A phenylalanine on one of the target's helices stands at the centre of this binding site, within reach of both helices of a 63-residue minibinder. The target is a YgjP-like metallopeptidase domain-containing protein from the Parcubacteria group. All structures and binding outcomes here are computed predictions, not measurements.

Target sequence: MHLGRRNRKQYLRVRENARALIRARIEHFNAVYGFRVGKVFIKNHKSHWGSCSEKGNLNFNYKLVFLPAEIADYIIVHELCHLAEFNHSSRFWSLVERATPHHKTFRKQLRLIEQKR

Starting binder: SAQEKLDKTFDETLKTSASLNKLAPKEEKKAGKPGFGKKVFKIFMKMLQKVDKAQEAVDKAEQ

Backbone model:
Amino acid sequence: MHLGRRNRKQYLRVRENARALIRARIEHFNAVYGFRVGKVFIKNHKSHWGSCSEKGNLNFNYKLVFLPAEIADYIIVHELCHLAEFNHSSRFWSLVERATPHHKTFRKQLRLIEQKR
Amino acid sequence: SAQEKLDKTFDETLKTSASLNKLAPKEEKKAGKPGFGKKVFKIFMKMLQKVDKAQEAVDKAEQ
């Protein structure tokens, strides 16, 4: 019964590691864009890496810290760009490309990860 | 126990991930190609699968 408390302590450490990494990368990439970023939530989802709410809040899966850094960065930039473009329009992809010029490669690699999960 | 496996998996994966992420940008620079090589990418995928399985075991035990 109290195994959950030990699990929660280690999970909180991994989650806080993920939060620190993601906040630092958001700050890094947002220097390019200057978007107004709301709250950043770290979640444990089975299938989703990130999302952006209409209020400008960003959500990221804690497992992002276990991905190759360039793919994790792509995911972060992807959600940041949703602050300006809700749809995956040509303008959205132009925004993503400004910070991640090789996003097509990373997107393909991410799809391979999702298929094999 | 499932929790002990998850903790060990976390520690091992964080260390390996950090090492691979330091190495992979250097290999990209040498090759002039974006992203990770196929071999390194497969290692990341296997590590993520281990984390997923360990987390599922903990989630089931806590239900």

That phenylalanine is F66. The binder's first helix meets it with F10, T13 and L14, and the second with V51. The loop between them passes target P68, E70 and H102. The second helix also lays F41, F44, M45 and L48 along a surface that includes target W49, L67, I71 and I113, while binder D52 forms salt bridges with target K63 and R117. Each candidate is made from the best design so far, the incumbent, and compared with it.

## Candidate 1: L to M at position 14

The predicted effect of L to M at position 14 on binding is neutral. In the first helix, the leucine rests against target F66. Methionine keeps that contact and reaches target N17, while binder D11 gains a hydrogen bond to target Q10. Either hydrophobic side chain seems to cover F66 adequately, and the starting design remains the incumbent.

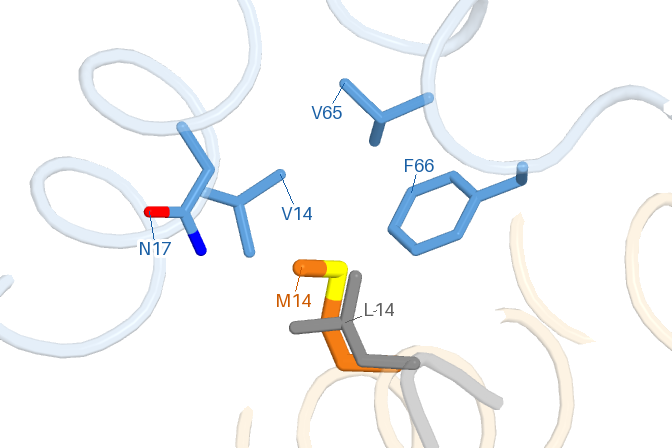
L to M at position 14, with the old side chain gray, the new one orange, and target V14, N17, V65 and F66 blue. The close-ups each come from a single predicted structure, whose polar contacts are dashed; the description keeps to bonds found in a majority of the models.

## Candidate 2: N to Y at position 21

The variant with N to Y at position 21 is predicted to bind worse. This first-helix asparagine lies against target A69 and hydrogen-bonds to its backbone. The tyrosine cannot be placed reliably, so its contacts are unknown. A large ring may be a poor substitute for a short amide so near the target's backbone. N21 stays.

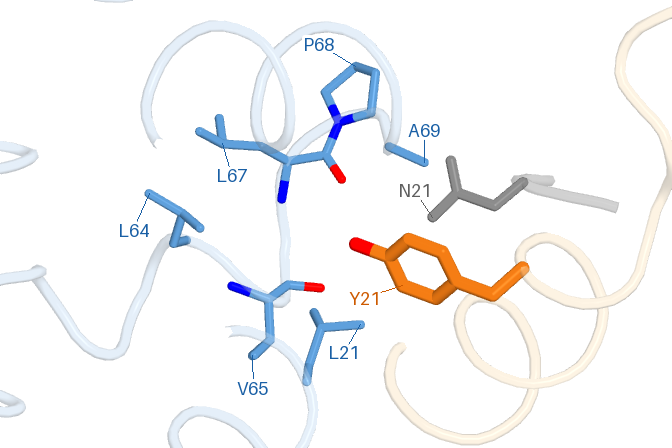
N to Y at position 21, laid onto the earlier design's pose, with target L21, L64, V65, L67, P68 and A69.

## Candidate 3: F to V at position 36

Given F to V at position 36, predicted binding rises sharply. The loop phenylalanine touches only target P68. Valine touches P68, I71 and Q109, and its backbone hydrogen-bonds to Q109. Binder G35 loses its backbone bond to target E70, but binder N21 gains a bond to the backbone of target L67, and binder F10 reaches target Q10 and Y11.

A smaller side chain that reaches more of the target suggests that the ring was keeping the loop from settling. This candidate becomes the incumbent.

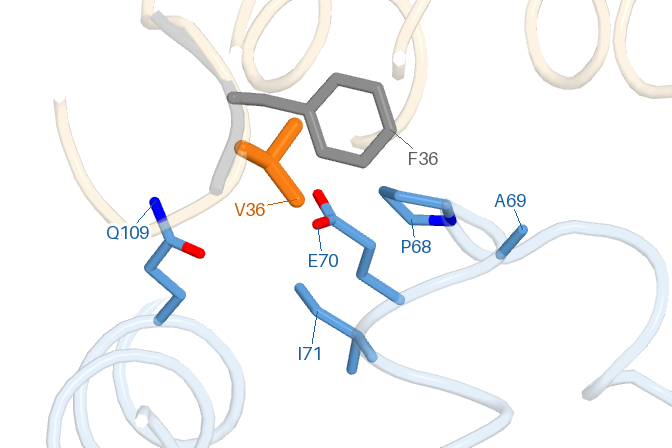
F to V at position 36, with target P68, A69, E70, I71 and Q109.

## Candidate 4: F to L at position 10

Modelled binding after F to L at position 10 is stronger. Leucine keeps this first-helix position against target Q10, Y11 and F66, but gives up V14 and Y62. Binder L48 gains target F66, and binder Q55 loses its hydrogen bond to target Y62. The contacts alone do not explain the gain, though leucine may fit between the surfaces more easily than a rigid ring. The mutation is carried forward with V36.

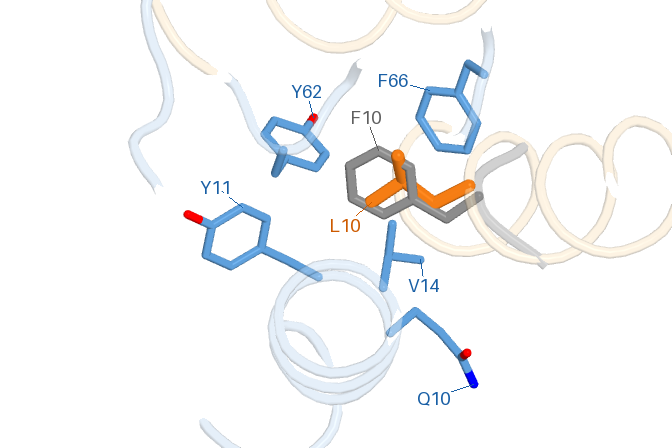
F to L at position 10, with target Q10, Y11, V14, Y62 and F66.

## Candidate 5: L to F at position 48

The effect of L to F at position 48 is a large reduction in predicted binding. From the second helix, leucine nestles among target W49, K63, F66 and R117. Phenylalanine keeps W49 and K63 and picks up I113, but loses F66 and R117. Both side chains are hydrophobic, so the likely problem is the ring's size and shape. The incumbent keeps L48.

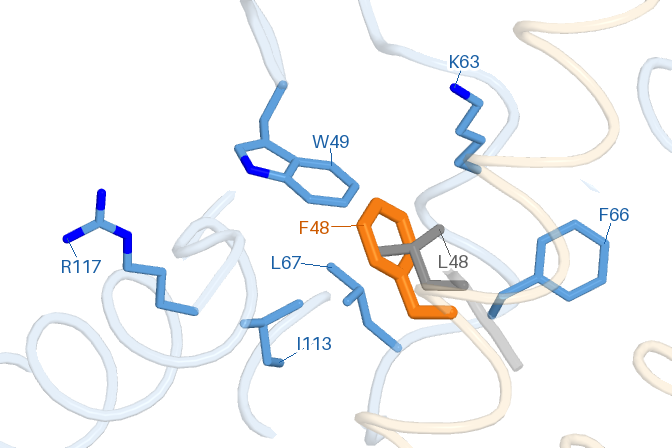
L to F at position 48, with target W49, K63, F66, L67, I113 and R117.

## Candidate 6: F to L at position 44

The variant with F to L at position 44 is expected to bind about as well as the incumbent. The second-helix ring covers target F66, L67 and P68, and leucine trades F66 for I113. Binder S17 and M47 now touch F66, although S17 loses its bond to the backbone of target V65. Gains and losses appear to cancel, and F44 is retained.

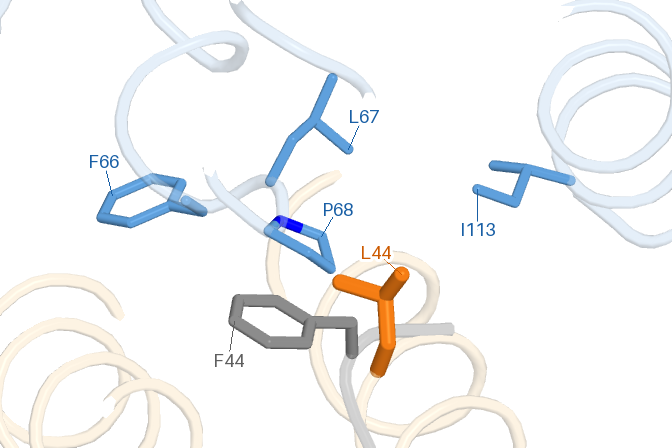
F to L at position 44, with target F66, L67, P68 and I113.

## Candidate 7: D to M at position 7

With D to M at position 7, computed binding drops. Both side chains lean from the first helix onto target Q10, so methionine finds no new partner. Nearby, binder L10 exchanges target Y11 for V14, and binder L14 loses V14. Binder L48 also leaves target F66. A greasy side chain beside a glutamine may unsettle the neighbouring packing. The mutation is dropped.

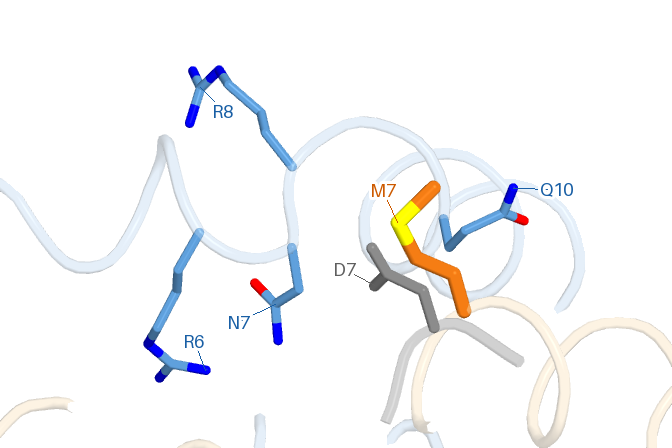
D to M at position 7, with target R6, N7, R8 and Q10.

## Candidate 8: F to M at position 41

Predicted binding after F to M at position 41 is about the same. Early in the second helix, phenylalanine spans target I71, Q109, L112 and I113. Methionine holds only Q109 and I113, which suggests that the ring's wider reach is dispensable. The incumbent is unchanged.

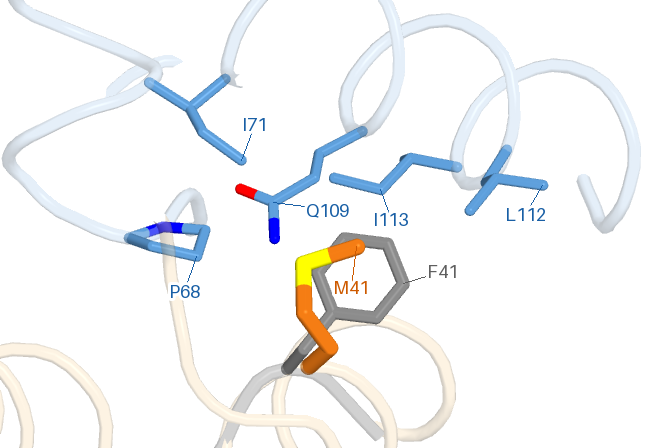
F to M at position 41, with target P68, I71, Q109, L112 and I113.

## Candidate 9: F to I at position 41

Judged against the incumbent, F to I at position 41 has a neutral effect on modelled binding. Isoleucine likewise keeps target Q109 and I113 and lets go of I71 and L112, while binder V36 stops packing against Q109. The position appears to accept a smaller hydrophobic residue, branched or unbranched. F41 stays.

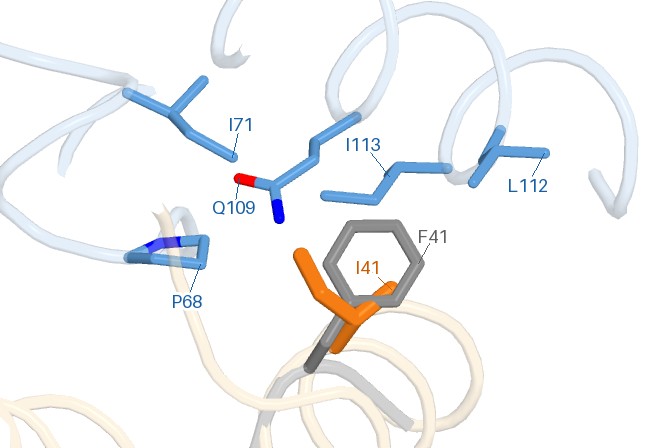
F to I at position 41, with target P68, I71, Q109, L112 and I113.

## Candidate 10: F to W at position 41

The variant with F to W at position 41 is predicted to bind far worse. Tryptophan retains target Q109, L112 and I113 but loses I71, and binder V36 no longer packs against I71 or Q109. Since smaller residues are tolerated here, the double ring plausibly crowds the neighbouring loop out of its seat. The candidate is set aside.

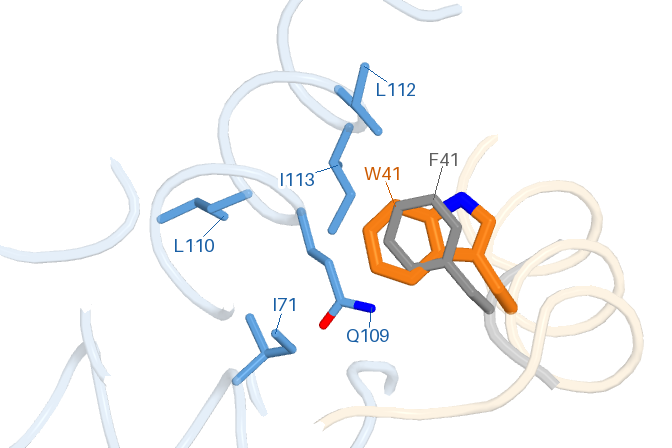
F to W at position 41, with target I71, Q109, L110, L112 and I113.

## Candidate 11: L to I at position 10

Given L to I at position 10, predicted binding drops steeply. Isoleucine keeps target F66 but swaps Q10 and Y11 for V14. Binder L14 loses target V14 and N17, and binder L48 loses F66.

Leucine and isoleucine are isomers, so shape is the likely cause. Isoleucine branches right beside the backbone, whereas leucine and phenylalanine branch farther out and can both reach Q10 and Y11. The incumbent keeps L10.

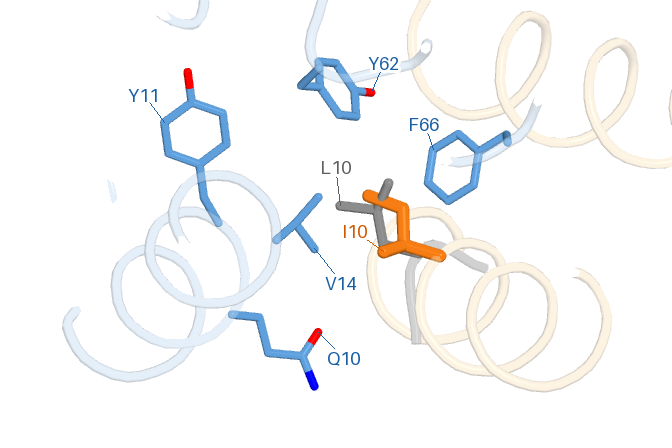
L to I at position 10, with target Q10, Y11, V14, Y62 and F66.

## Candidate 12: F to H at position 44

Computed binding after F to H at position 44 is weaker. Histidine still lies on target L67 and P68, but replaces packing against F66 with a hydrogen bond to its backbone. Leucine also gives up that packing, at no evident cost, so polarity is the likelier explanation. The new bond may not repay the cost of stripping water from histidine on a hydrophobic patch. F44 remains.

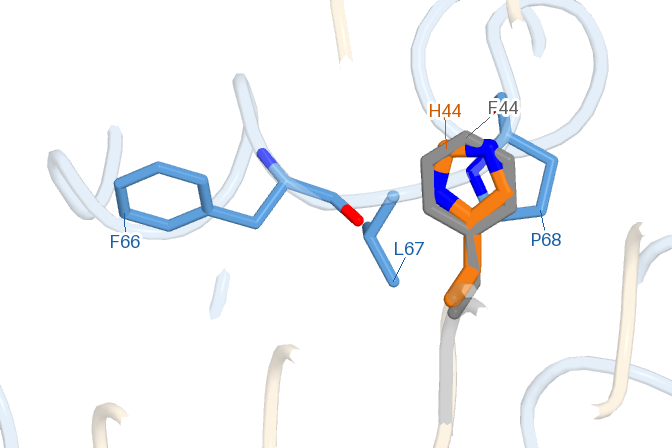
F to H at position 44, with target F66, L67 and P68.

## Candidate 13: T to D at position 13

The modelled effect of T to D at position 13 on binding is neutral. Either residue touches target F66 from the first helix. Binder L14 and L48 lose F66, while binder V51 gains target K63 and binder Q55 bonds to target Y62. Tolerance of a charge suggests that position 13 is partly exposed to water. The mutation is not carried forward.

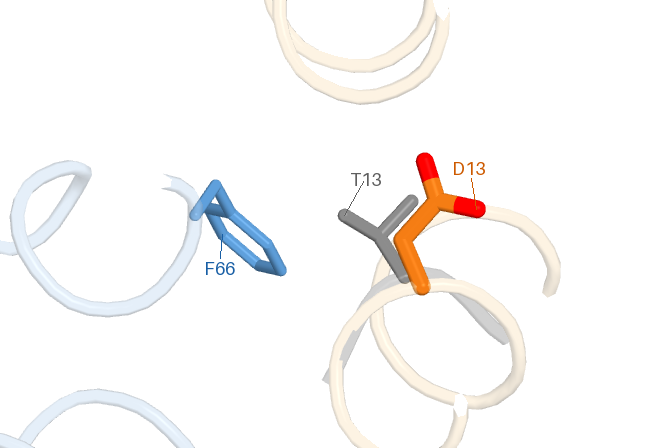
T to D at position 13, with target F66.

## Candidate 14: D to L at position 7

The variant with D to L at position 7 is expected to bind worse. Leucine keeps target Q10 and adds target N7, yet the shifts seen with methionine return: binder L10 moves from target Y11 to V14, binder L14 loses V14, and binder L48 loses target F66. The repetition supports the idea that hydrophobic residues here disturb packing elsewhere. The incumbent keeps D7.

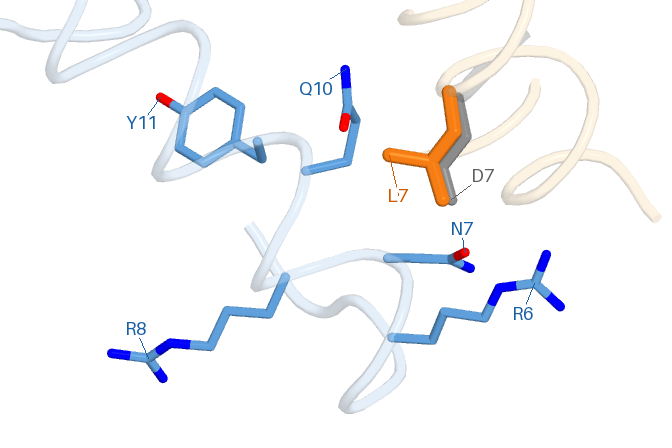
D to L at position 7, with target R6, N7, R8, Q10 and Y11.

## Candidate 15: Q to E at position 55

With Q to E at position 55, predicted binding rises. Late in the second helix, glutamine only grazes target N44 and Y62. Glutamate hydrogen-bonds to both and forms a salt bridge with target K63, although binder L48 loses target F66.

The side chain hardly changes size, so charge probably supplies the benefit. A carboxylate suits this spot, where hydrogen-bond donors lie beside a lysine. This candidate becomes the incumbent.

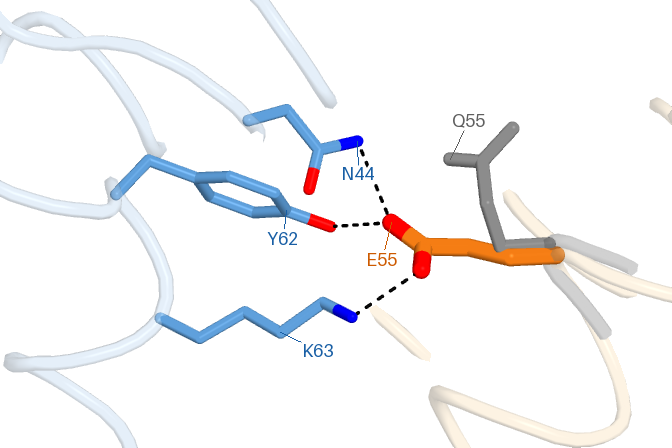
Q to E at position 55, with target N44, Y62 and K63.

## Candidate 16: D to N at position 7

Modelled binding after D to N at position 7 is essentially the same. Asparagine rests on target Q10 as aspartate does, though binder Q3 stops packing against target N7. Alongside methionine and leucine, this suggests that being small and polar matters more here than being charged. D7 is retained.

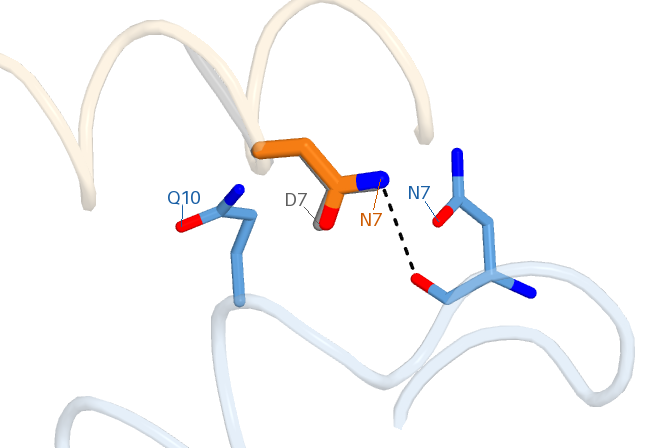
D to N at position 7, with target N7 and Q10.

## Candidate 17: V to I at position 40

The effect of V to I at position 40 on predicted binding is neutral. Neither residue makes a lasting contact with the target from this second-helix position. Binder Q3 loses its bond to the backbone of target N7, and binder L10 loses target Q10, without evident cost. The incumbent stands.

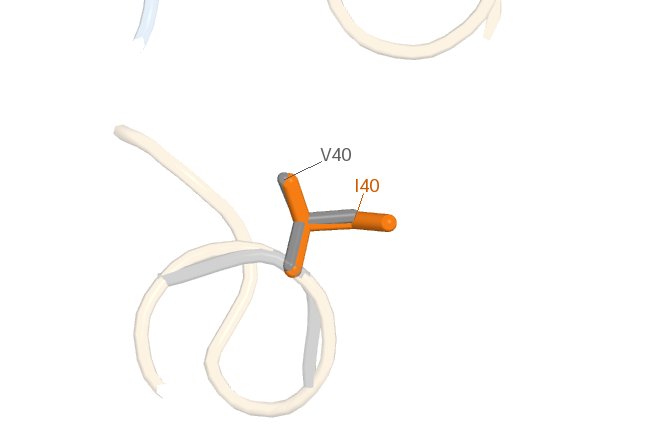
V to I at position 40, with no target residue near enough to draw.

## Candidate 18: K to N at position 5

The variant with K to N at position 5 is predicted to bind about equally well. Neither side chain steadily engages the target from this first-helix position, which probably explains why removing the charge matters so little. K5 stays.

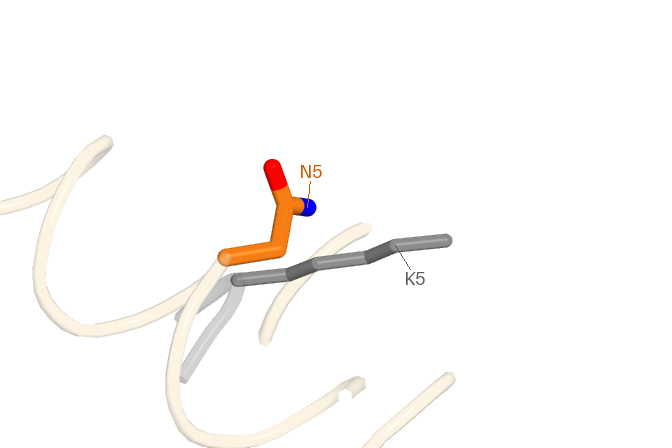
K to N at position 5, with no target residue close enough to show.

## The final design and what the target wants

The best design is candidate 15, which carries F to V at position 36, F to L at position 10 and Q to E at position 55. It is predicted to bind far better than the starting binder, and its interface is modelled with confidence.

Final binder: SAQEKLDKTLDETLKTSASLNKLAPKEEKKAGKPGVGKKVFKIFMKMLQKVDKAEEAVDKAEQ

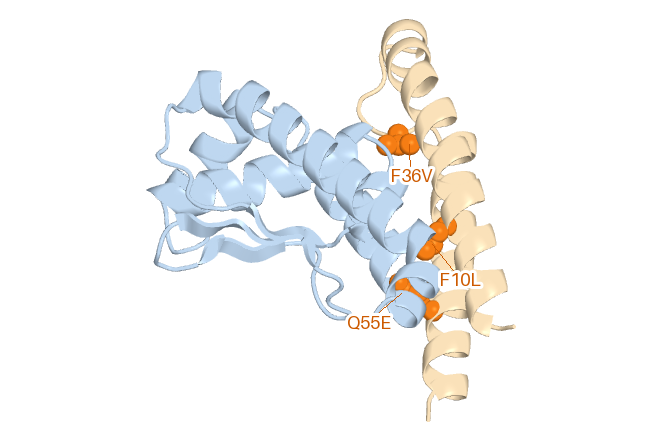
The final complex, with the target pale blue, the binder pale orange and the side chains that differ from the start as orange spheres.

The predictions favor a carefully sized hydrophobic core around target F66. Binder position 10 does best with leucine, against target Q10, Y11 and F66. Position 48 also favors leucine, among target W49, K63 and R117. Position 44 accepts phenylalanine or leucine over target L67 and P68, and position 14 accepts leucine or methionine. Near target I71 and Q109, the preference is for a compact valine at loop position 36, with phenylalanine, methionine or isoleucine at 41.

Around that core, the predictions favor polar residues: aspartate or asparagine at binder position 7, asparagine at 21 to bond to the target's backbone, and glutamate at 55. That glutamate joins binder D52 and D59, neither tested by mutation, in an acidic row facing target K46, K63 and R117.

The choices to avoid are phenylalanine at binder positions 36 and 48, tryptophan at 41, isoleucine at 10, tyrosine at 21, histidine at 44, and methionine or leucine at 7. In these predictions, the target rewards matching shape and well-placed charge over added bulk.